The chemical problem at this site was to cover exposed hydrocarbon and aromatic surface while accommodating the serines, backbone groups and acidic side chains scattered through it. The target was a non-specific serine/threonine protein kinase from Hibiscus trionum, possibly a single domain of it, and the binder was a helical miniprotein of 92 residues. All structures and binding effects here were computed from modelled interfaces, and none was measured.

Target sequence: MLVYEFVLNKTLEFHLHGKGQPTLDWPTRMRIALGSAKGLAYLHEDWIIHRDIKAANILLDFMFETKVVDFGLAKFFSDVNTHVSTRVMGTFGYLAPEYASSGKLTEKSDVFSFGVMLLELISGHKPVGSSYTEDSLVEWARPLLSRALEDGNFDSLVDPKLQEEYNQNEMARMVACVAASVRHSTQRRPRMSQIVRALEGESINDFCSYPLQWEVH

Starting binder: MSLIMRLVEEALELFAAIAVDEGVFRRLRRAMRRAGRDYDRAVERSGGDDDLLWDALTRFQRAAARAVRRFVRDNEAAARRKRRARGENPDQ

The predicted pose of the binder on its target:
Amino acid sequence: MLVYEFVLNKTLEFHLHGKGQPTLDWPTRMRIALGSAKGLAYLHEDWIIHRDIKAANILLDFMFETKVVDFGLAKFFSDVNTHVSTRVMGTFGYLAPEYASSGKLTEKSDVFSFGVMLLELISGHKPVGSSYTEDSLVEWARPLLSRALEDGNFDSLVDPKLQEEYNQNEMARMVACVAASVRHSTQRRPRMSQIVRALEGESINDFCSYPLQWEVH
Amino acid sequence: MSLIMRLVEEALELFAAIAVDEGVFRRLRRAMRRAGRDYDRAVERSGGDDDLLWDALTRFQRAAARAVRRFVRDNEAAARRKRRARGENPDQ
């Protein structure tokens, strides 16, 4: 219960992307990942394909809440522009392609959005518009995910603020979950219950099949 | 109306609330609406092909990001001009 409340508030965006915030350590990032995966799996099992629970509701605490009231302050005004732009581009960055095209939100669209969140936890990057060289976190990450799954080297993906202080097996499982969750084919994306099992250290064999060399017996 | 065009219009409502210059906002609106229409056209031509749908979304995201970055720059410049016209320090 408290874990879900922690994930559903603006503190994740604030702690990952906020200026001057202490670095979230790897154990905390794993706890957030696992707790949110369990929460979403629970909702999916209850036939709730999310009239009331959207990726936007998971990000509700990232909402810009201040009203534009006084434009006489140039510095404050500049911060408002940045806030609105980041929020809008974040919304576009969490969209699964089939949801964007059809307008039909499904369990697998939630899985995609969850995969984007996991990638934020790994990389410390914003979903869209956070880098001069990348327009989409997923598209930036895709070749790096493929390489990391082949050779077990996560250095290009991982948030440098972690200073390589993370559990290798846990990172490998999270990377595999991301890669599976953002697959082009909706049908090849895992269920959230499978992601939970993978993050808990159970086999990822049948749903995160690539590469099978990373699995632990 | 498609989901992307609805999201574009919702985004434009937010930007309208903070725009200090009508011309700056109109340029953003035109660019965002074009990006959304190009996306819808690409989806229609895709026949449901997953790779083409991915390409369309990526192009939309890039076009939207460019339009929004331009808006931020231009809106800040317009705000500075309005402060100078009122005799205020432009750094305030």

In the starting model, binder helix 1 lay along the target's V84, V88, L95 and Y99. Helix 2 reached target F92, A100 and S101, while helix 3 ran from target H184 past P97 and F92 to N81. This design served as the first lead, and each variant was built on the current lead and compared with it.

## Variant 1: W54Y and A65R

Binder W54 sat among target P97, F112, V138, E139, R142 and H184, while A65, also on helix 3, only grazed target M89. According to the prediction, W54Y with A65R made the binder worse at holding the target. The tyrosine hydrogen-bonded to E139 and R142 but lost V138. The arginine reached target V128, G129, S130 and the T133 backbone, and binder R66 gained a salt bridge to target E134. These polar gains may not have repaid the loss of the larger ring, though either replacement could have been responsible.

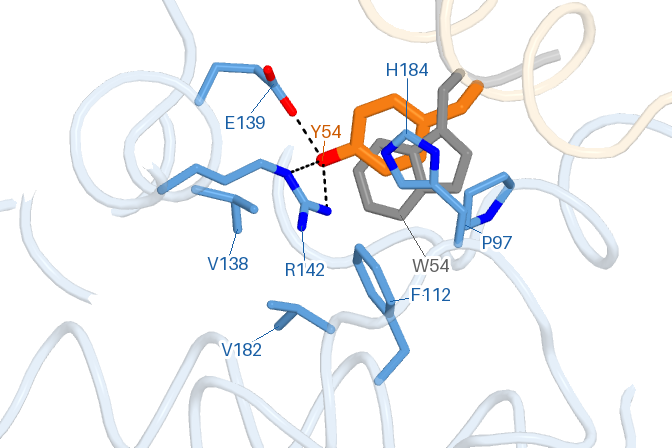
W54Y near target P97, F112, V138, E139, R142 and H184, with the old side chain gray, the new one orange and target residues blue. Each close-up shows one of several predicted models, with close polar atoms joined by dashes; the discussion ignores those that don't recur across predictions.

## Variant 2: L14F

L14, on binder helix 1, made only glancing contact with target V84 and V88. With L14F in place, the binder was predicted to underperform the current lead. The ring did settle against V88, so the contacts offered no clear explanation.

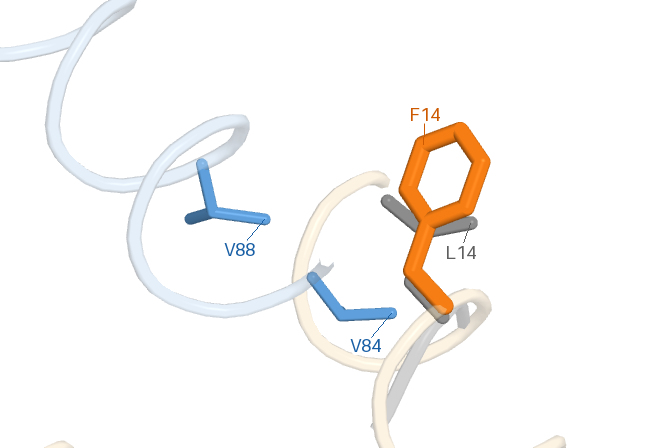
L14F beside target V84 and V88.

## Variant 3: V72E

Binder V72, late in helix 3, rested against target N81. When V72E went in, predicted affinity rose. The glutamate lay against target S85 and hydrogen-bonded to it, probably a better match for this polar edge than valine. Nearby, binder L14 gained target V84, while binder I18 left target V80 and N81, and binder N75 lost its hydrogen bond to N81. V72E was carried forward.

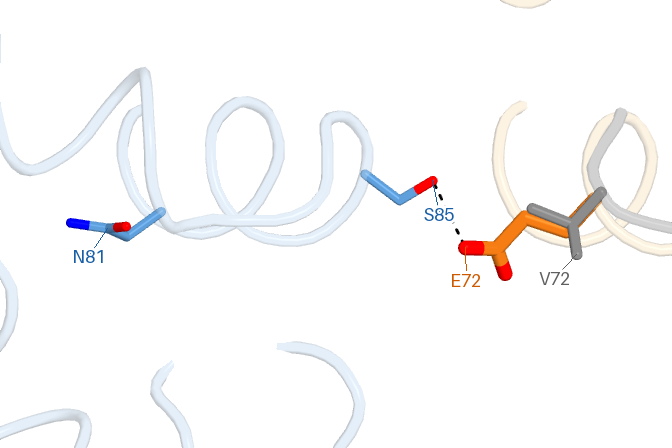
V72E with target N81 and S85.

## Variant 4: Q61N

Q61, midway along binder helix 3, hydrogen-bonded to the backbone of target F92. Once Q61N was introduced, modelled binding weakened. The shorter amide touched target V128 and no longer reached the backbone, which probably left a polar group unsatisfied in largely nonpolar surroundings.

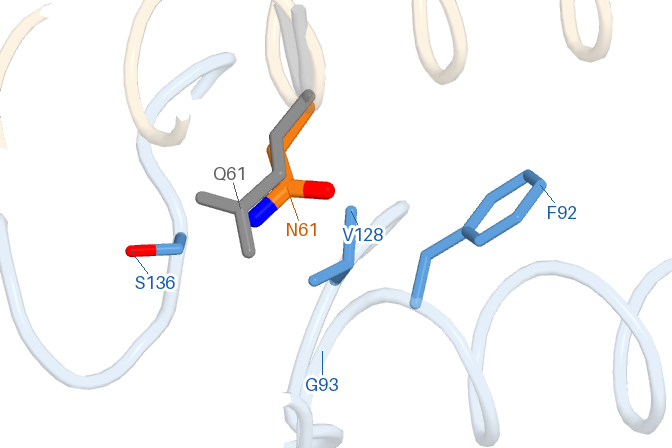
Q61N among target F92, G93, V128 and S136.

## Variant 5: E72T

Binder E72 both leaned on target S85 and hydrogen-bonded to it. Computed affinity after E72T was reduced. Threonine kept the hydrogen bond without the packing, and the contacts of binder L14, I18 and N75 reverted to those seen with valine. A hydrogen bond alone was apparently insufficient, and glutamate's length or charge may have mattered too.

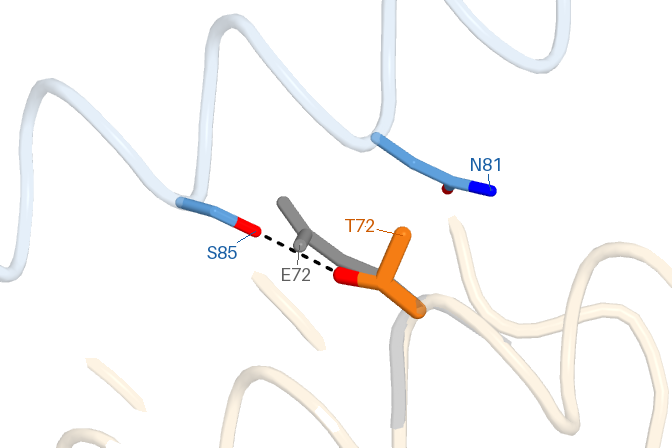
E72T near target N81 and S85, with the old binder laid onto the new pose.

## Variant 6: Y39V and R69Y

Y39, on binder helix 2, covered target A100 and S101 and hydrogen-bonded to the S101 backbone. R69, on helix 3, brushed target G129, T133 and E134. The prediction made the binder with Y39V and R69Y far worse at holding the target, and no reliable bound arrangement emerged. Losing tyrosine's reach and hydroxyl was a plausible cause, but a ring at 69 could also have interfered.

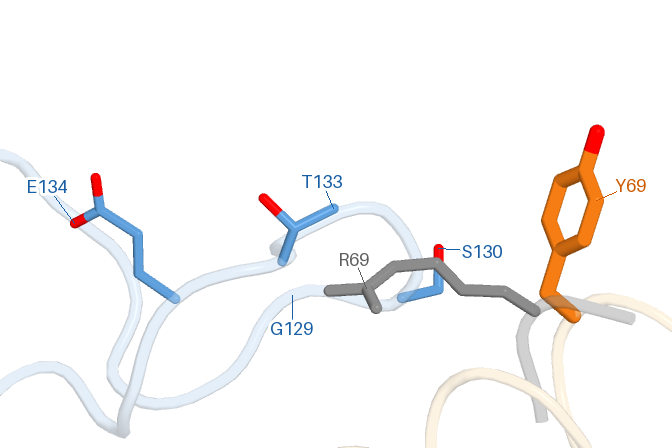
R69Y near target G129, S130, T133 and E134.

## Variant 7: L3F and A11S

On binder helix 1, L3 contacted target Y99, A100 and G103, and A11 faced target V88. With L3F and A11S, the binder outperformed the current lead in the model. Both new side chains kept the same partners, and binder D50 picked up target H184. A flat ring may have covered the surface around Y99 and G103 more fully, although neither replacement was tested alone. Both were retained.

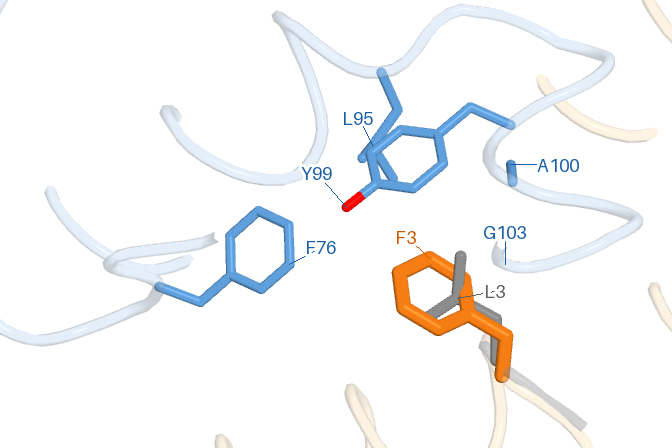
L3F with target F76, L95, Y99, A100 and G103.

## Variant 8: F15L and L53Y

F15, on binder helix 1, spanned target V84, S85 and V88, whereas L53 on helix 3 lay just at the edge of target P97 and S101. When F15L and L53Y went in, predicted affinity fell sharply. Leucine kept the same neighbours and tyrosine merely skimmed S101. Binder L7 gained target T91, but binder D50 lost target H184 and binder R66 lost its packing against target E134. Such scattered changes suggested a shift in how the helices were seated.

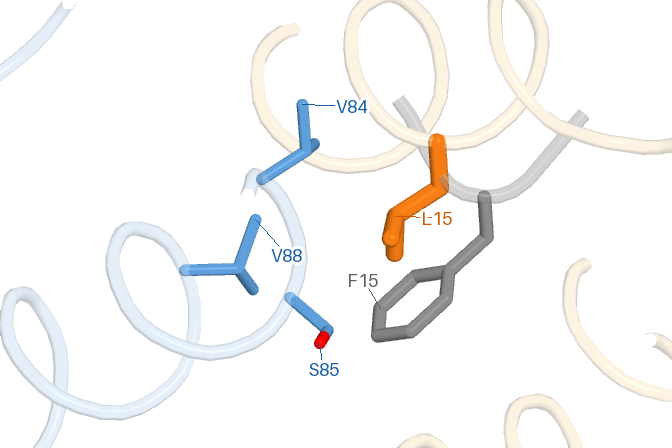
F15L against target V84, S85 and V88.

## Variant 9: R66E and E72L

On binder helix 3, R66 formed a salt bridge with target E134, and E72 hydrogen-bonded to target S85. Introducing R66E and E72L greatly weakened modelled binding. E66 found no stable partner, and L72 touched target N81 and S85 without a hydrogen bond. Binder D50, W54 and L57 also lost interactions. Repulsion from the target's acidic loop and the missing bond to S85 could both have contributed.

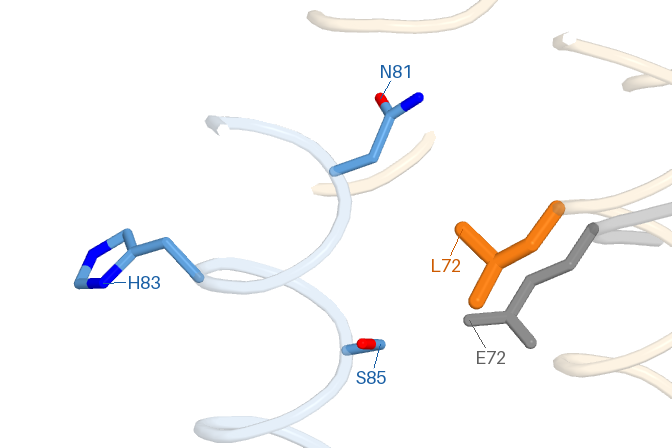
E72L near target N81, H83 and S85.

## Variant 10: S11V and W54S

Binder S11 touched target V88. Binder W54 filled the space between target P97, F112, V138, R142, V182 and H184, and hydrogen-bonded to E139. Predicted affinity after S11V and W54S was lower. Valine added target F92, but serine kept only P97 and H184, hydrogen-bonding to the latter, and binder I4 lost target A100. As in variant 1, shrinking residue 54 was the likely cost, though again it was not isolated.

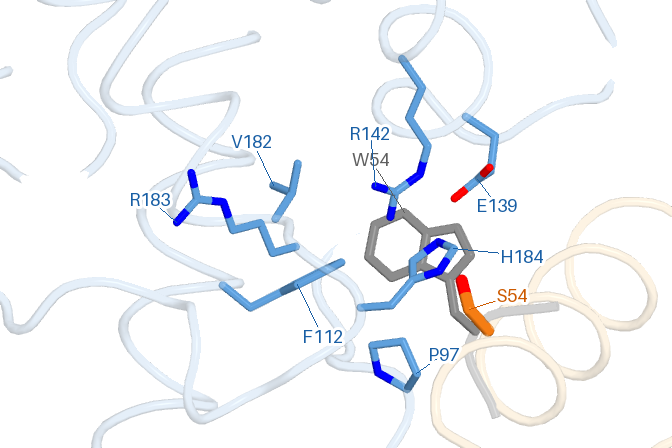
W54S among target P97, F112, E139, R142, V182 and H184.

## Variant 11: F15L

This time binder F15, lying across target V84, S85 and V88, was replaced by itself. According to the prediction, F15L loosened the binder's hold. Leucine met the same residues, presumably covering them less well, while binder I4 lost target A100 and binder D50 lost target H184. The decline was smaller than in variant 8, implying that L53Y had added to the penalty there.

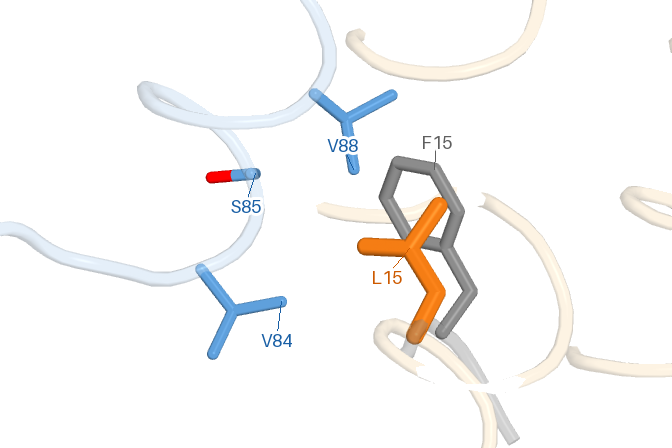
F15L as a single replacement, beside target V84, S85 and V88.

## Variant 12: L7F

L7, on binder helix 1, nestled against target F92 and L95. With L7F, the binder was predicted to fall far short of the current lead. The ring touched T91 and F92 but lost L95, as did binder L57. It was probably too bulky for this spot and disturbed the packing shared by helices 1 and 3.

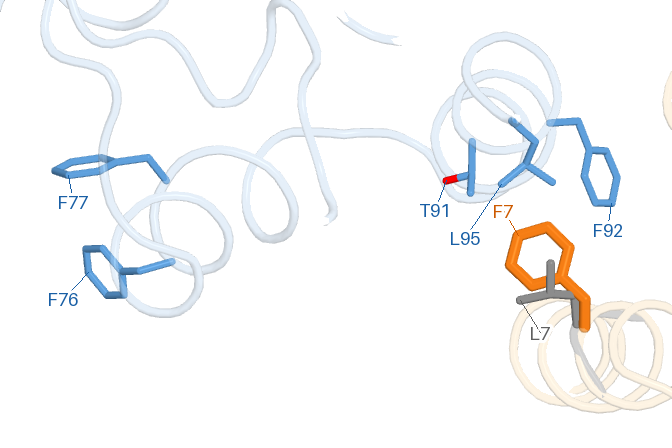
L7F among target F76, F77, T91, F92 and L95.

## Variant 13: T58S and Q61I

On binder helix 3, T58 touched and hydrogen-bonded to target E139, and Q61 bonded to the target F92 backbone. When T58S and Q61I went in, computed affinity rose. Serine scarcely reached E139, while isoleucine fitted against target F92, V128 and S136. Binder Y39 gained a hydrogen bond to the target A100 backbone, and binder W54 lost target R142. Nonpolar packing at 61 may have outweighed the surrendered hydrogen bonds, something asparagine could not offer, but the credit could not be divided. Both replacements joined the lead.

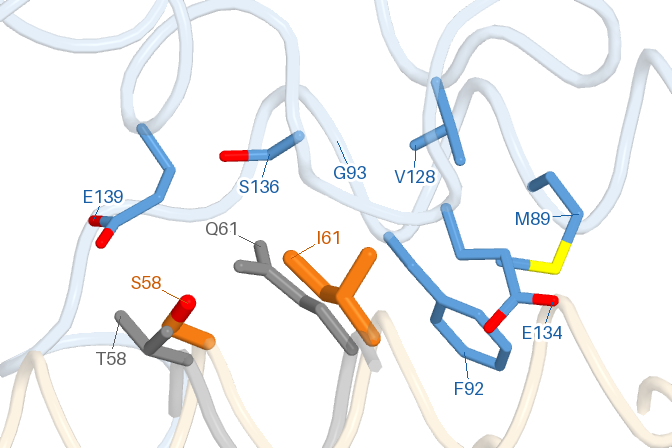
Q61I and T58S with target M89, F92, V128, S136 and E139.

## Variant 14: F3W

Binder F3 covered target Y99, A100 and G103. With F3W introduced, binding was expected to weaken greatly. Tryptophan added target S102, but binder L7 lost target F92, binder Y39 lost its bond to target A100, and binder D50 lost target S185. The larger ring may have levered the binder out of position.

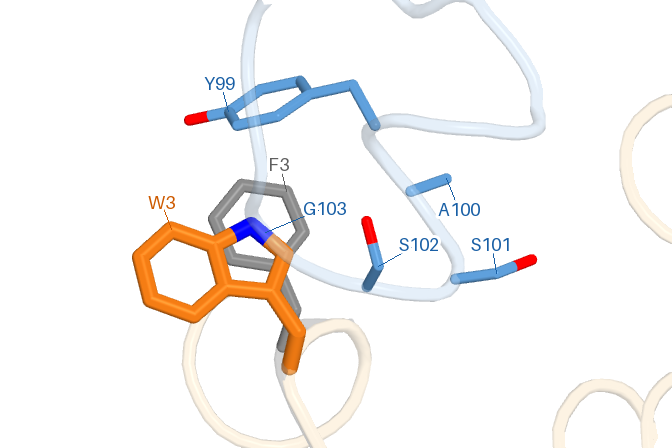
F3W beside target Y99, A100, S101, S102 and G103.

## Variant 15: D50R

D50, at the start of binder helix 3, lay against target H184 and S185. Modelled affinity after D50R was reduced. Arginine kept only S185, and binder Y39 lost its bond to target A100, although binder I18 and W54 regained contacts. A short acid probably suited both the histidine and the first turn of a helix better than a long cation did.

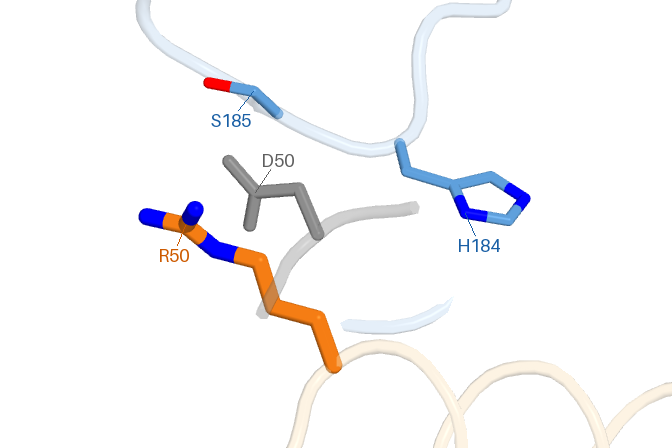
D50R with target H184 and S185.

## Variant 16: R62Y and R66N

On binder helix 3, R62 and R66 formed salt bridges to target D135 and E134, respectively. By the prediction, R62Y with R66N left the binder about as good at holding the target. Both new residues only brushed D135, which binder I61 now contacted. The bridges may have been worth little, as is common for solvent-exposed ion pairs. The lead stayed unchanged.

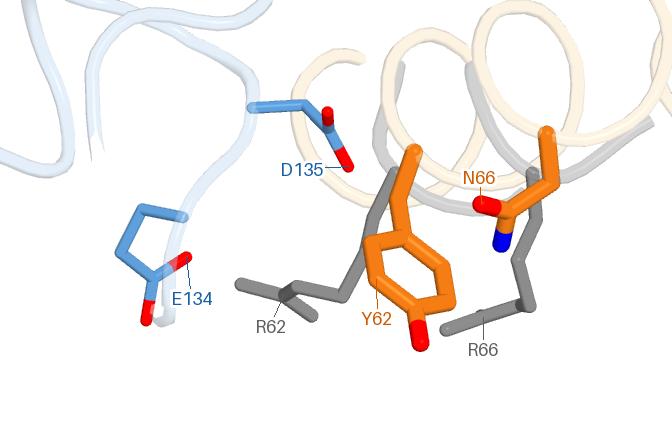
R62Y and R66N near target E134 and D135.

## Variant 17: L53A and R69L

Binder L53 grazed target P97 and S101, and binder R69 now lay against target E134 in a salt bridge. With L53A and R69L, the binder underperformed the current lead in the model. Alanine had no lasting target contact and leucine hardly met E134. Binder S58 gained a hydrogen bond to target E139, but binder D50 lost target H184 and S185, and binder L57 lost target L95. Either the missing bridge or poorer support for helix 3 could have been responsible.

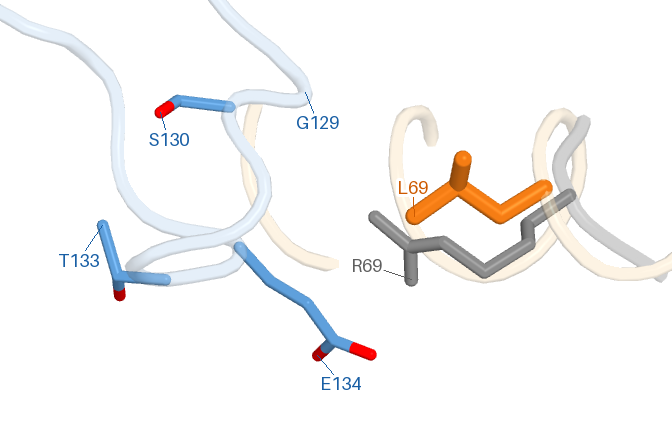
R69L near target G129, S130, T133 and E134.

## What the target asked of a binder

The best design was variant 13, carrying L3F, A11S, T58S, Q61I and V72E. It was predicted to bind far better than the starting design, with a confidently modelled interface.

Final binder: MSFIMRLVEESLELFAAIAVDEGVFRRLRRAMRRAGRDYDRAVERSGGDDDLLWDALSRFIRAAARAVRRFERDNEAAARRKRRARGENPDQ

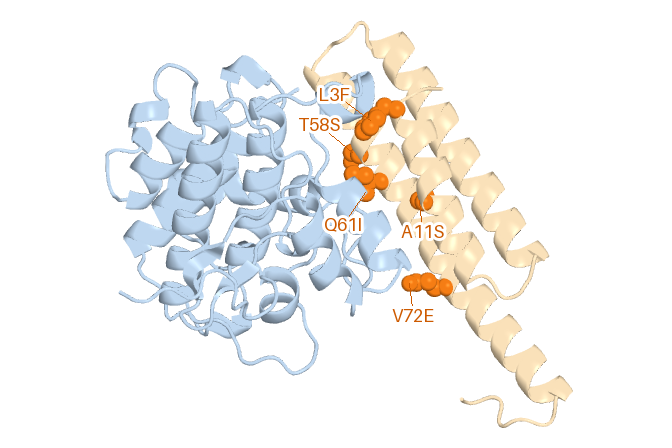
The whole final complex, with the target pale blue, the binder pale orange and side chains that differ from the start as orange spheres.

The predictions favored a nonpolar centre with closely matched side-chain sizes. On binder helix 1, that meant phenylalanine at 3 over target Y99 and G103, leucine at 7 against F92, and phenylalanine at 15 across V84 and V88. On helix 3, it meant tryptophan at 54 beside target P97, F112 and H184, and isoleucine at 61 between F92 and V128, although the evidence for 3, 54 and 61 came partly or wholly from paired replacements. Binder M32, L57, F60, A64 and V68 completed the centre but were never varied.

At the rim, the models favored binder glutamate 72 for target S85 and aspartate 50 for target H184, and less certainly tyrosine 39 for the backbone of target A100 and S101. The arginines at 62 and 66 appeared dispensable together, whereas both variants that replaced R69 lost ground.

The predictions argued against tryptophan at binder position 3, phenylalanine at 7 or 14, leucine at 15 and asparagine at 61. More tentatively, they disfavored shrinking 54, changing leucine 53, or pointing an acid at target E134 and D135. An added contact often accompanied weaker predicted binding, especially when the rest of the interface shifted to accommodate it.